Client: The target is bacterial molybdopterin-guanine dinucleotide biosynthesis protein A: MHRIIEIKPLENFKVWLKFSDGVEGTIDLSDIAGKGVFASFNDPKYFHAVFIDPATHTLAWPGGIDLCPDSLYTEITGVEIHSQLTHA

The starting nanobody is: QWQLVESGGGLVQAGGSLRLSCTASGFTSDDLVFAWYRQTAGNEREWVAFISDDGITLYAKSVKGRFTISRDNAKNTVYLQMNSLKPEDTAVYYCATIDTSEDNINPQMYWGQGTPVTVSS

Predicted structure:
Amino acid sequence: MHRIIEIKPLENFKVWLKFSDGVEGTIDLSDIAGKGVFASFNDPKYFHAVFIDPATHTLAWPGGIDLCPDSLYTEITGVEIHSQLTHA
Amino acid sequence: QWQLVESGGGLVQAGGSLRLSCTASGFTSDDLVFAWYRQTAGNEREWVAFISDDGITLYAKSVKGRFTISRDNAKNTVYLQMNSLKPEDTAVYYCATIDTSEDNINPQMYWGQGTPVTVSS
Repeated sequence: MHRIIEIKPLENFKVWLKFSDGVEGTIDLSDIAGKGVFASFNDPKYFHAVFIDPATHTLAWPGGIDLCPDSLYTEITGVEIHSQLTHA
Repeated sequence: QWQLVESGGGLVQAGGSLRLSCTASGFTSDDLVFAWYRQTAGNEREWVAFISDDGITLYAKSVKGRFTISRDNAKNTVYLQMNSLKPEDTAVYYCATIDTSEDNINPQMYWGQGTPVTVSS
């Protein structure tokens, strides 16, 4: 499992992250923000309360929301959302 | 070194009230946000309430309308006023904080030791 070691919340539902192997990048959470369990992301003070869970090294928020590090790693390094075959 | 010290837990009858306090010390940031969590035996910690550095609050559905989170920034203290308590509210209550300052690139949740609350029927 990839381990997140540094994070910075940014504007417009973006978060910069760095992994223990030195991979870094910015993820965009605007597609999920405000939907379902992510409804509170529309409060900027809550969104900016993101932290690194020390047991799992995940991207997490108060209230039990977390995002899988392996999925985030793949989003940054693997087939990008814009590079998927279905959009061109 | 930083500390989070909870107090105010105890035994109370259903329908009663308790006020929990948590004082933060040794943190160098003015940008602390706070949360309360609770934990029953055999279960993961459950979020209860959140308060931002400027006083924005959020509550879990199970406690909304009964619990109120507040803070006194001059004392670096957060409170949880718990009213209309039910046996289901029996848990160890934990104070937690995150340093949300822009220069903190490794924000982690820091936990207090917990204060037990028992609500008897």

Consultant: All structures and effects on binding here are computed, reflecting a prediction model's judgment of the interface rather than measurement.

Client: Numbering sequentially along each chain, what does F50I in the binder's CDR2 do?

Consultant: It is predicted to bind far worse. F50 rests against target Y46, A49 and P62, while the isoleucine candidate cannot be placed reliably. A branched side chain probably cannot replace the ring's broad face.

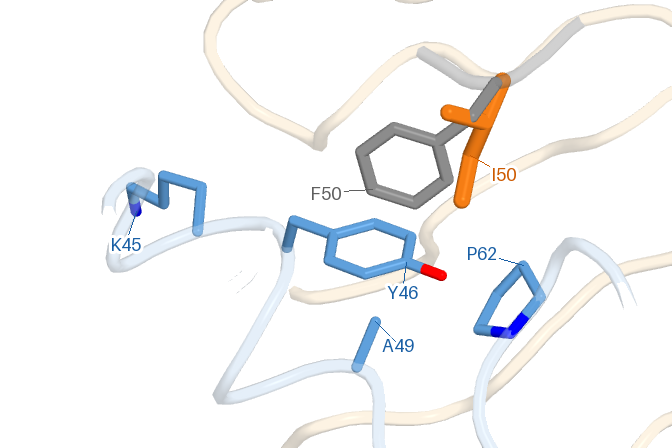
F50I overlaid on the earlier pose, with the old side chain gray, the new one orange and target K45, Y46, A49 and P62 blue. Here and below, any dashes link polar atoms that lie close in one sampled model; the text counts only contacts that most of the models share.

Client: What about S52T, also in CDR2?

Consultant: This substitution is predicted to diminish binding. Both residues touch target K45, so the contacts don't explain it, though the extra methyl may crowd the site.

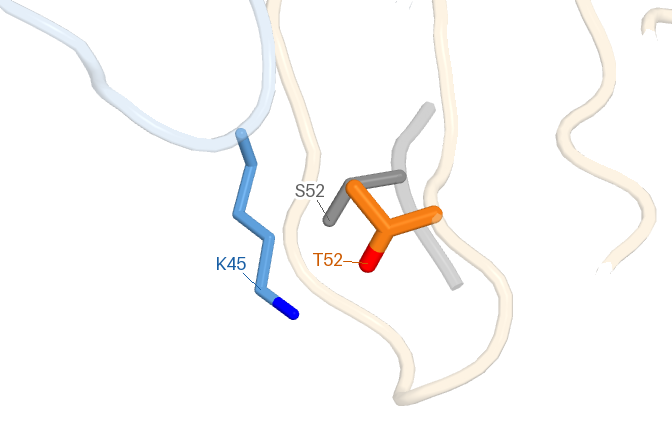
S52T beside target K45.

Client: And T57A in CDR2 with N106R in CDR3?

Consultant: The pair is predicted to boost binding, making this candidate the current lead. Position 57 has no stable contact either way. N106 only grazes target I5 and I52, whereas R106 lies along target E6 and forms a salt bridge with it. That charge pairing is a plausible cause, but neither substitution is tested alone.

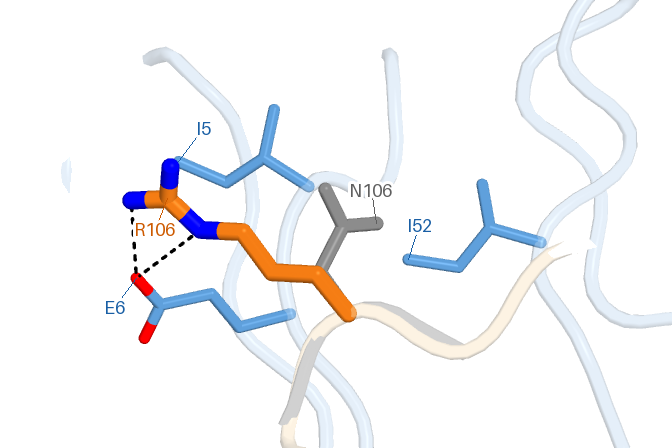
N106R with target I5, E6 and I52.

Client: How does F50M with L58Y fare in CDR2?

Consultant: It is predicted to bind much worse than the current lead. M50 keeps phenylalanine's partners, and Y58 adds target D43 to the Y46 contact. However, binder framework residue Y37 loses its hydrogen bond to the target's G63 backbone, and binder M109 leaves target P62. The interface may shift, with either substitution potentially responsible.

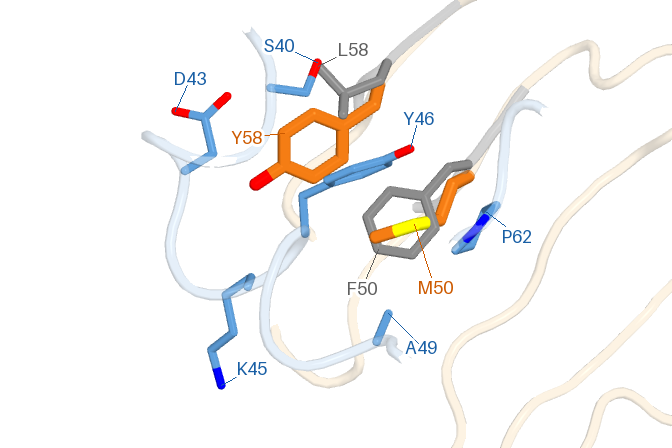
F50M and L58Y among target D43, Y46, A49 and P62.

Client: What does I105L do in CDR3?

Consultant: This candidate is predicted to bind better and becomes the current lead. Leucine keeps the contact with target E6 and the backbone-to-backbone hydrogen bond with target I7, while also reaching target K8. Branching farther from the backbone may help it meet lysine's nonpolar stem.

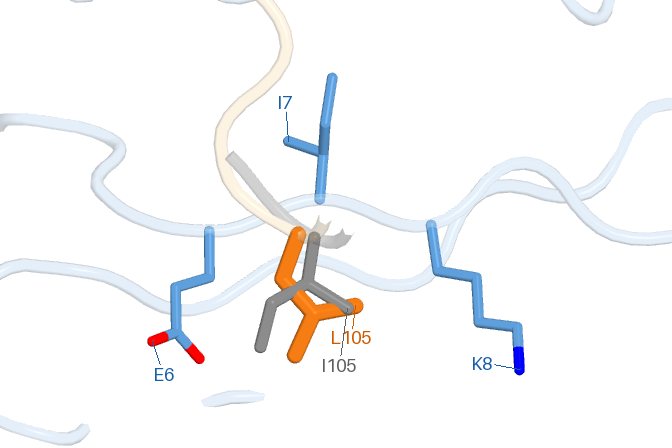
I105L with target E6, I7 and K8.

Client: Suppose the binder takes S52Y?

Consultant: Binding is predicted to diminish sharply. Serine sits against target K45, but tyrosine yields no dependable arrangement of the complex. As with threonine, space may be the problem.

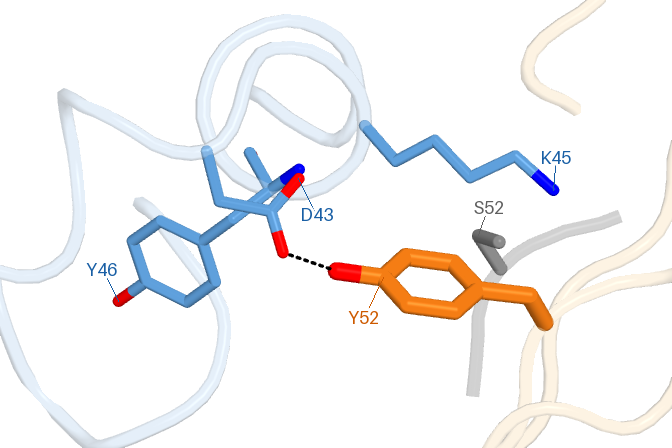
S52Y near target D43, K45 and Y46.

Client: And L105P?

Consultant: It is predicted to bind far worse. Proline retains the target E6 contact and I7 backbone bond but loses K8, while binder R106 gains a hydrogen bond to the target's I5 backbone. Shorter reach and a constrained backbone may outweigh that gain.

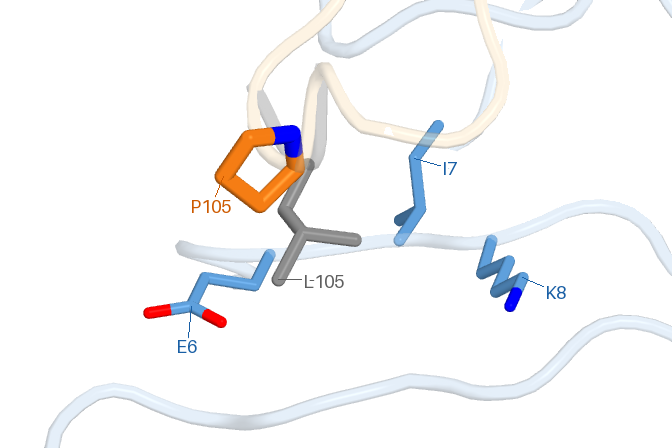
L105P alongside target E6, I7 and K8.

Client: What happens with S52A?

Consultant: Predicted binding is about unchanged, so the current lead keeps serine. Alanine touches target K45 just as serine does, suggesting that small size matters more than the hydroxyl.

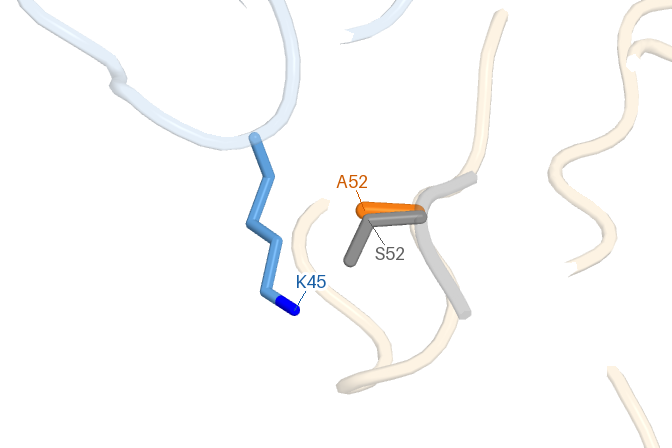
S52A next to target K45.

Client: How about L105T?

Consultant: Threonine is predicted to diminish binding. It preserves the target E6 contact and I7 backbone bond, and adds a hydrogen bond to E6, but no longer reaches K8. The polar bond apparently cannot make up for leucine's nonpolar contact.

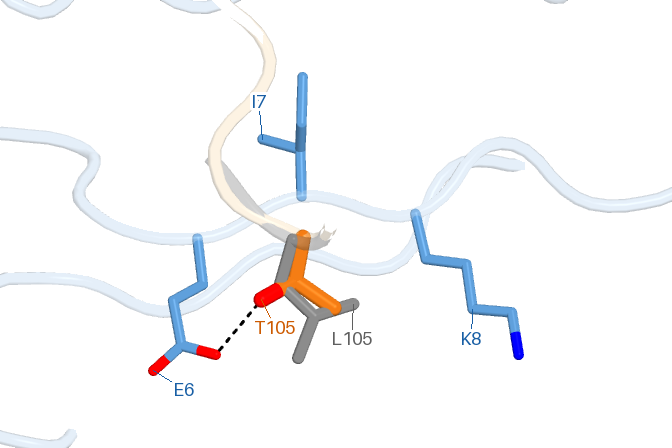
L105T with target E6, I7 and K8.

Client: What if CDR2 takes I56Y and L58E together?

Consultant: The candidate is predicted to bind about as well, and neither substitution is kept. I56 only brushes target D43 and K45, while Y56 settles against D43. E58 exchanges leucine's contact with target Y46 for a hydrogen bond to target S40. Gains and losses may cancel.

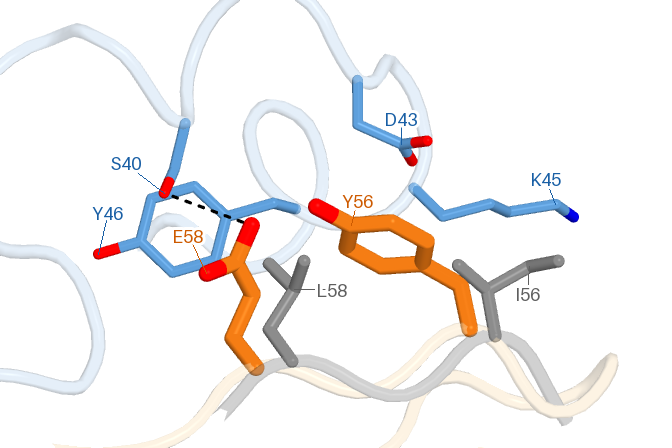
I56Y and L58E with target S40, D43, K45 and Y46.

Client: What comes of F50W?

Consultant: It is predicted to diminish binding greatly. Tryptophan still meets target Y46, A49 and P62 and adds K45, so lost contacts aren't the explanation. The larger ring system may fit the site poorly.

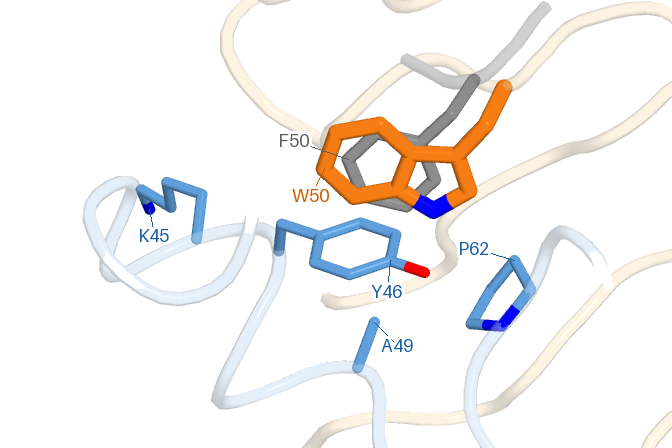
F50W among target K45, Y46, A49 and P62.

Client: And D53Y in CDR2?

Consultant: This candidate is predicted to bind worse. D53 forms a salt bridge with target K45, whereas neutral tyrosine finds no lasting partner. The negative charge seems useful here.

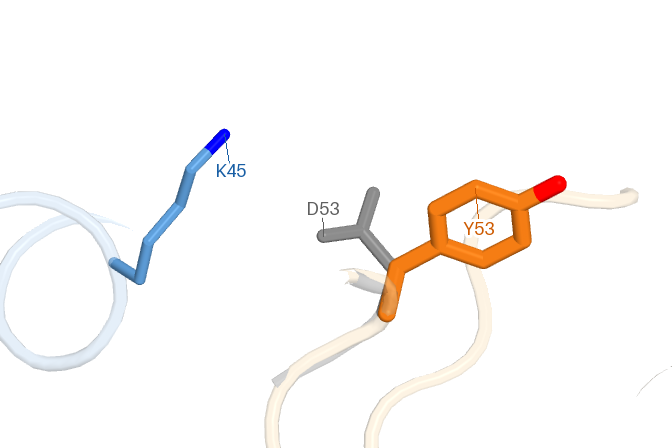
D53Y near target K45.

Client: How does S52R compare with the current lead?

Consultant: It is predicted to bind much worse. Arginine keeps the target K45 contact and gains a salt bridge to target D43, but binder D54 loses its own contact with K45. Bulk at 52 appears to cost more than the charge pair returns.

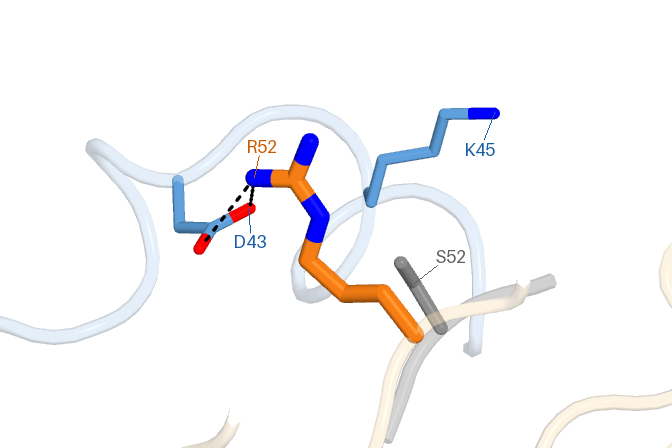
S52R with target D43 and K45.

Client: What about I98T in CDR3?

Consultant: Binding is predicted to diminish. Isoleucine nestles against target F51 and P62, while threonine merely skims target A49 and F51. A smaller, more polar residue probably covers this hydrophobic patch less well.

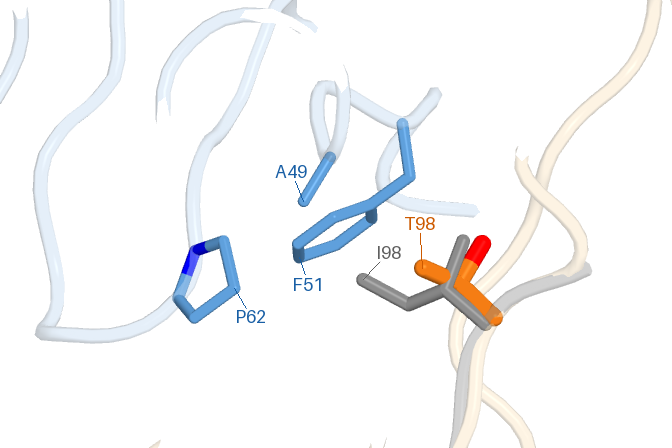
I98T beside target A49, F51 and P62.

Client: And I56L?

Consultant: It is predicted to boost binding and joins the current lead. Isoleucine's glancing approach to target D43 and K45 becomes a firm contact with D43. Since both side chains are nonpolar and equal in size, shape is the likely reason.

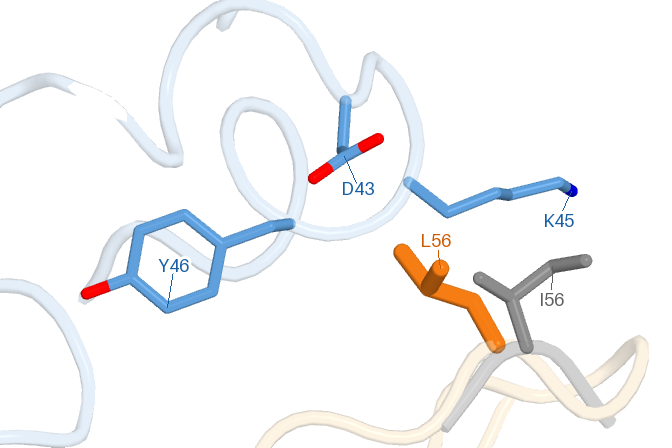
I56L with target D43, K45 and Y46.

Client: What does L105Y do?

Consultant: Predicted binding stays essentially level, so leucine remains. Tyrosine keeps the interactions with target E6, I7 and K8, and adds target W16 without evident benefit. The two residues that fare best here both reach K8.

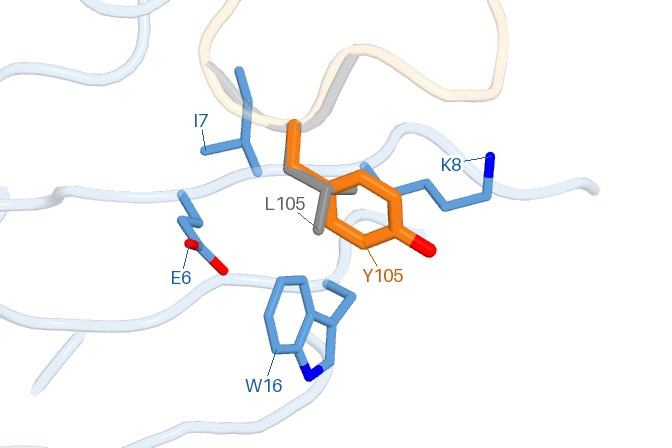
L105Y among target E6, I7, K8 and W16.

Client: How about F50Y?

Consultant: That candidate is predicted to bind far worse. The ring keeps its partners, tyrosine hydrogen-bonds to the target's K45 backbone, and binder D54 gains a salt bridge to that lysine. Yet binder T100 loses target A49. Accommodating the hydroxyl may disturb the fit, though the contacts hardly explain so large a drop.

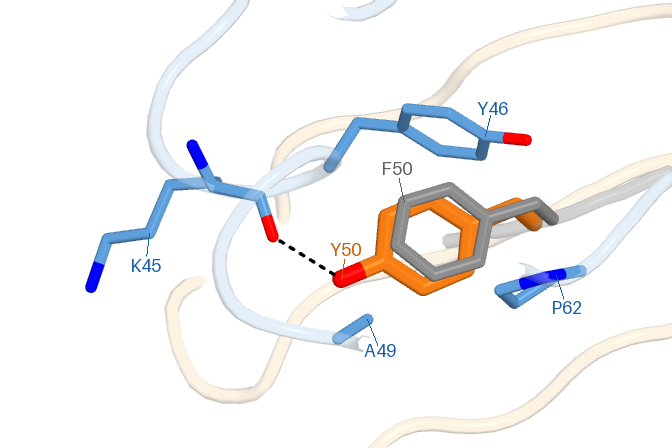
F50Y with target K45, Y46, A49 and P62.

Client: And L58F together with T100S in CDR3?

Consultant: Together they are predicted to diminish binding. F58 reaches target S40 and D43 as well as Y46, but S100 gives up target A49 and scarcely meets target H48. Binder L56 and M109 also lose target D43 and P62, respectively. Either the added ring or the missing methyl could be responsible.

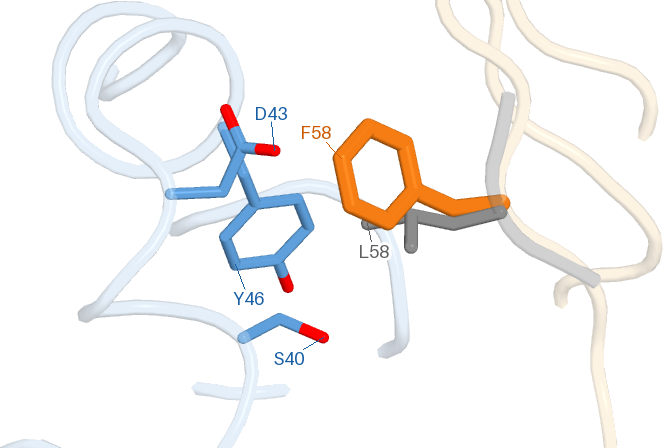
L58F near target S40, D43 and Y46.

Client: What about L56R with P107Y in CDR3?

Consultant: The combination is predicted to bind far worse, and its position on the target is uncertain. In the current lead, L56 touches target D43, while P107 lies against target I7 and F51 and shares a backbone hydrogen bond with target I52. Either larger replacement could disrupt that fit.

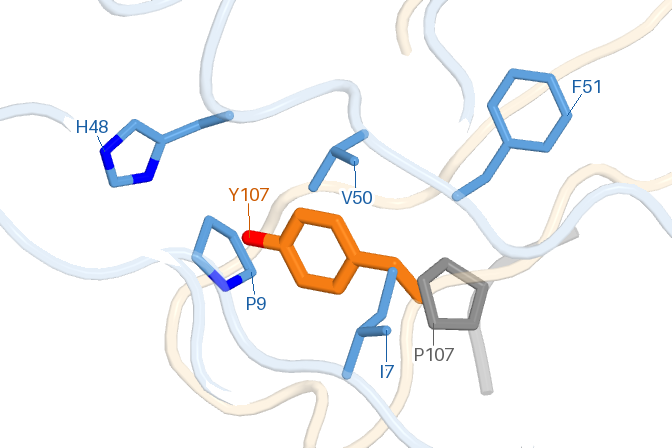
P107Y with target I7, P9, H48, V50 and F51.

Client: Which design is best overall?

Consultant: The candidate carrying I56L, T57A, I105L and N106R, which is predicted to bind far better than the start and has a confidently modelled interface: QWQLVESGGGLVQAGGSLRLSCTASGFTSDDLVFAWYRQTAGNEREWVAFISDDGLALYAKSVKGRFTISRDNAKNTVYLQMNSLKPEDTAVYYCATIDTSEDNLRPQMYWGQGTPVTVSS

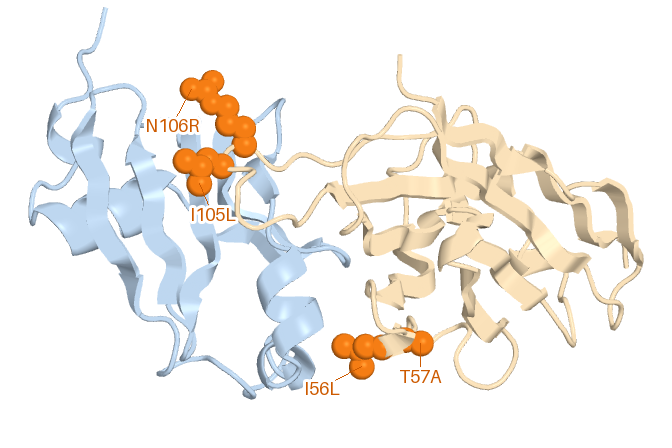
The final complex, with the target pale blue, the binder pale orange and side chains that differ from the start as orange spheres.

Client: So what does this target want from a binder?

Consultant: The predictions favor a closely fitted hydrophobic center: binder F50 against target Y46, A49 and P62, with binder I98 and M109 over target F51 and P62. Binder L58 and T100 flank it, and framework Y37 and W47 meet target G63, although Y37, W47 and M109 are never varied.

In CDR2, they favor a small serine or alanine at 52, aspartate at 53 facing target K45, and leucine at 56 against target D43. In CDR3, they favor leucine or tyrosine at 105 reaching target K8, with backbone bonds from 105 and P107 to target I7 and I52. Arginine at 106 opposite target E6 probably helps, though it arrives together with T57A.

They disfavor replacing F50, even with another aromatic, enlarging 52, putting tyrosine at 53, using threonine at 98 or 105, and placing proline at 105. An added hydrogen bond or salt bridge tends not to improve predicted binding when it displaces contacts already in place.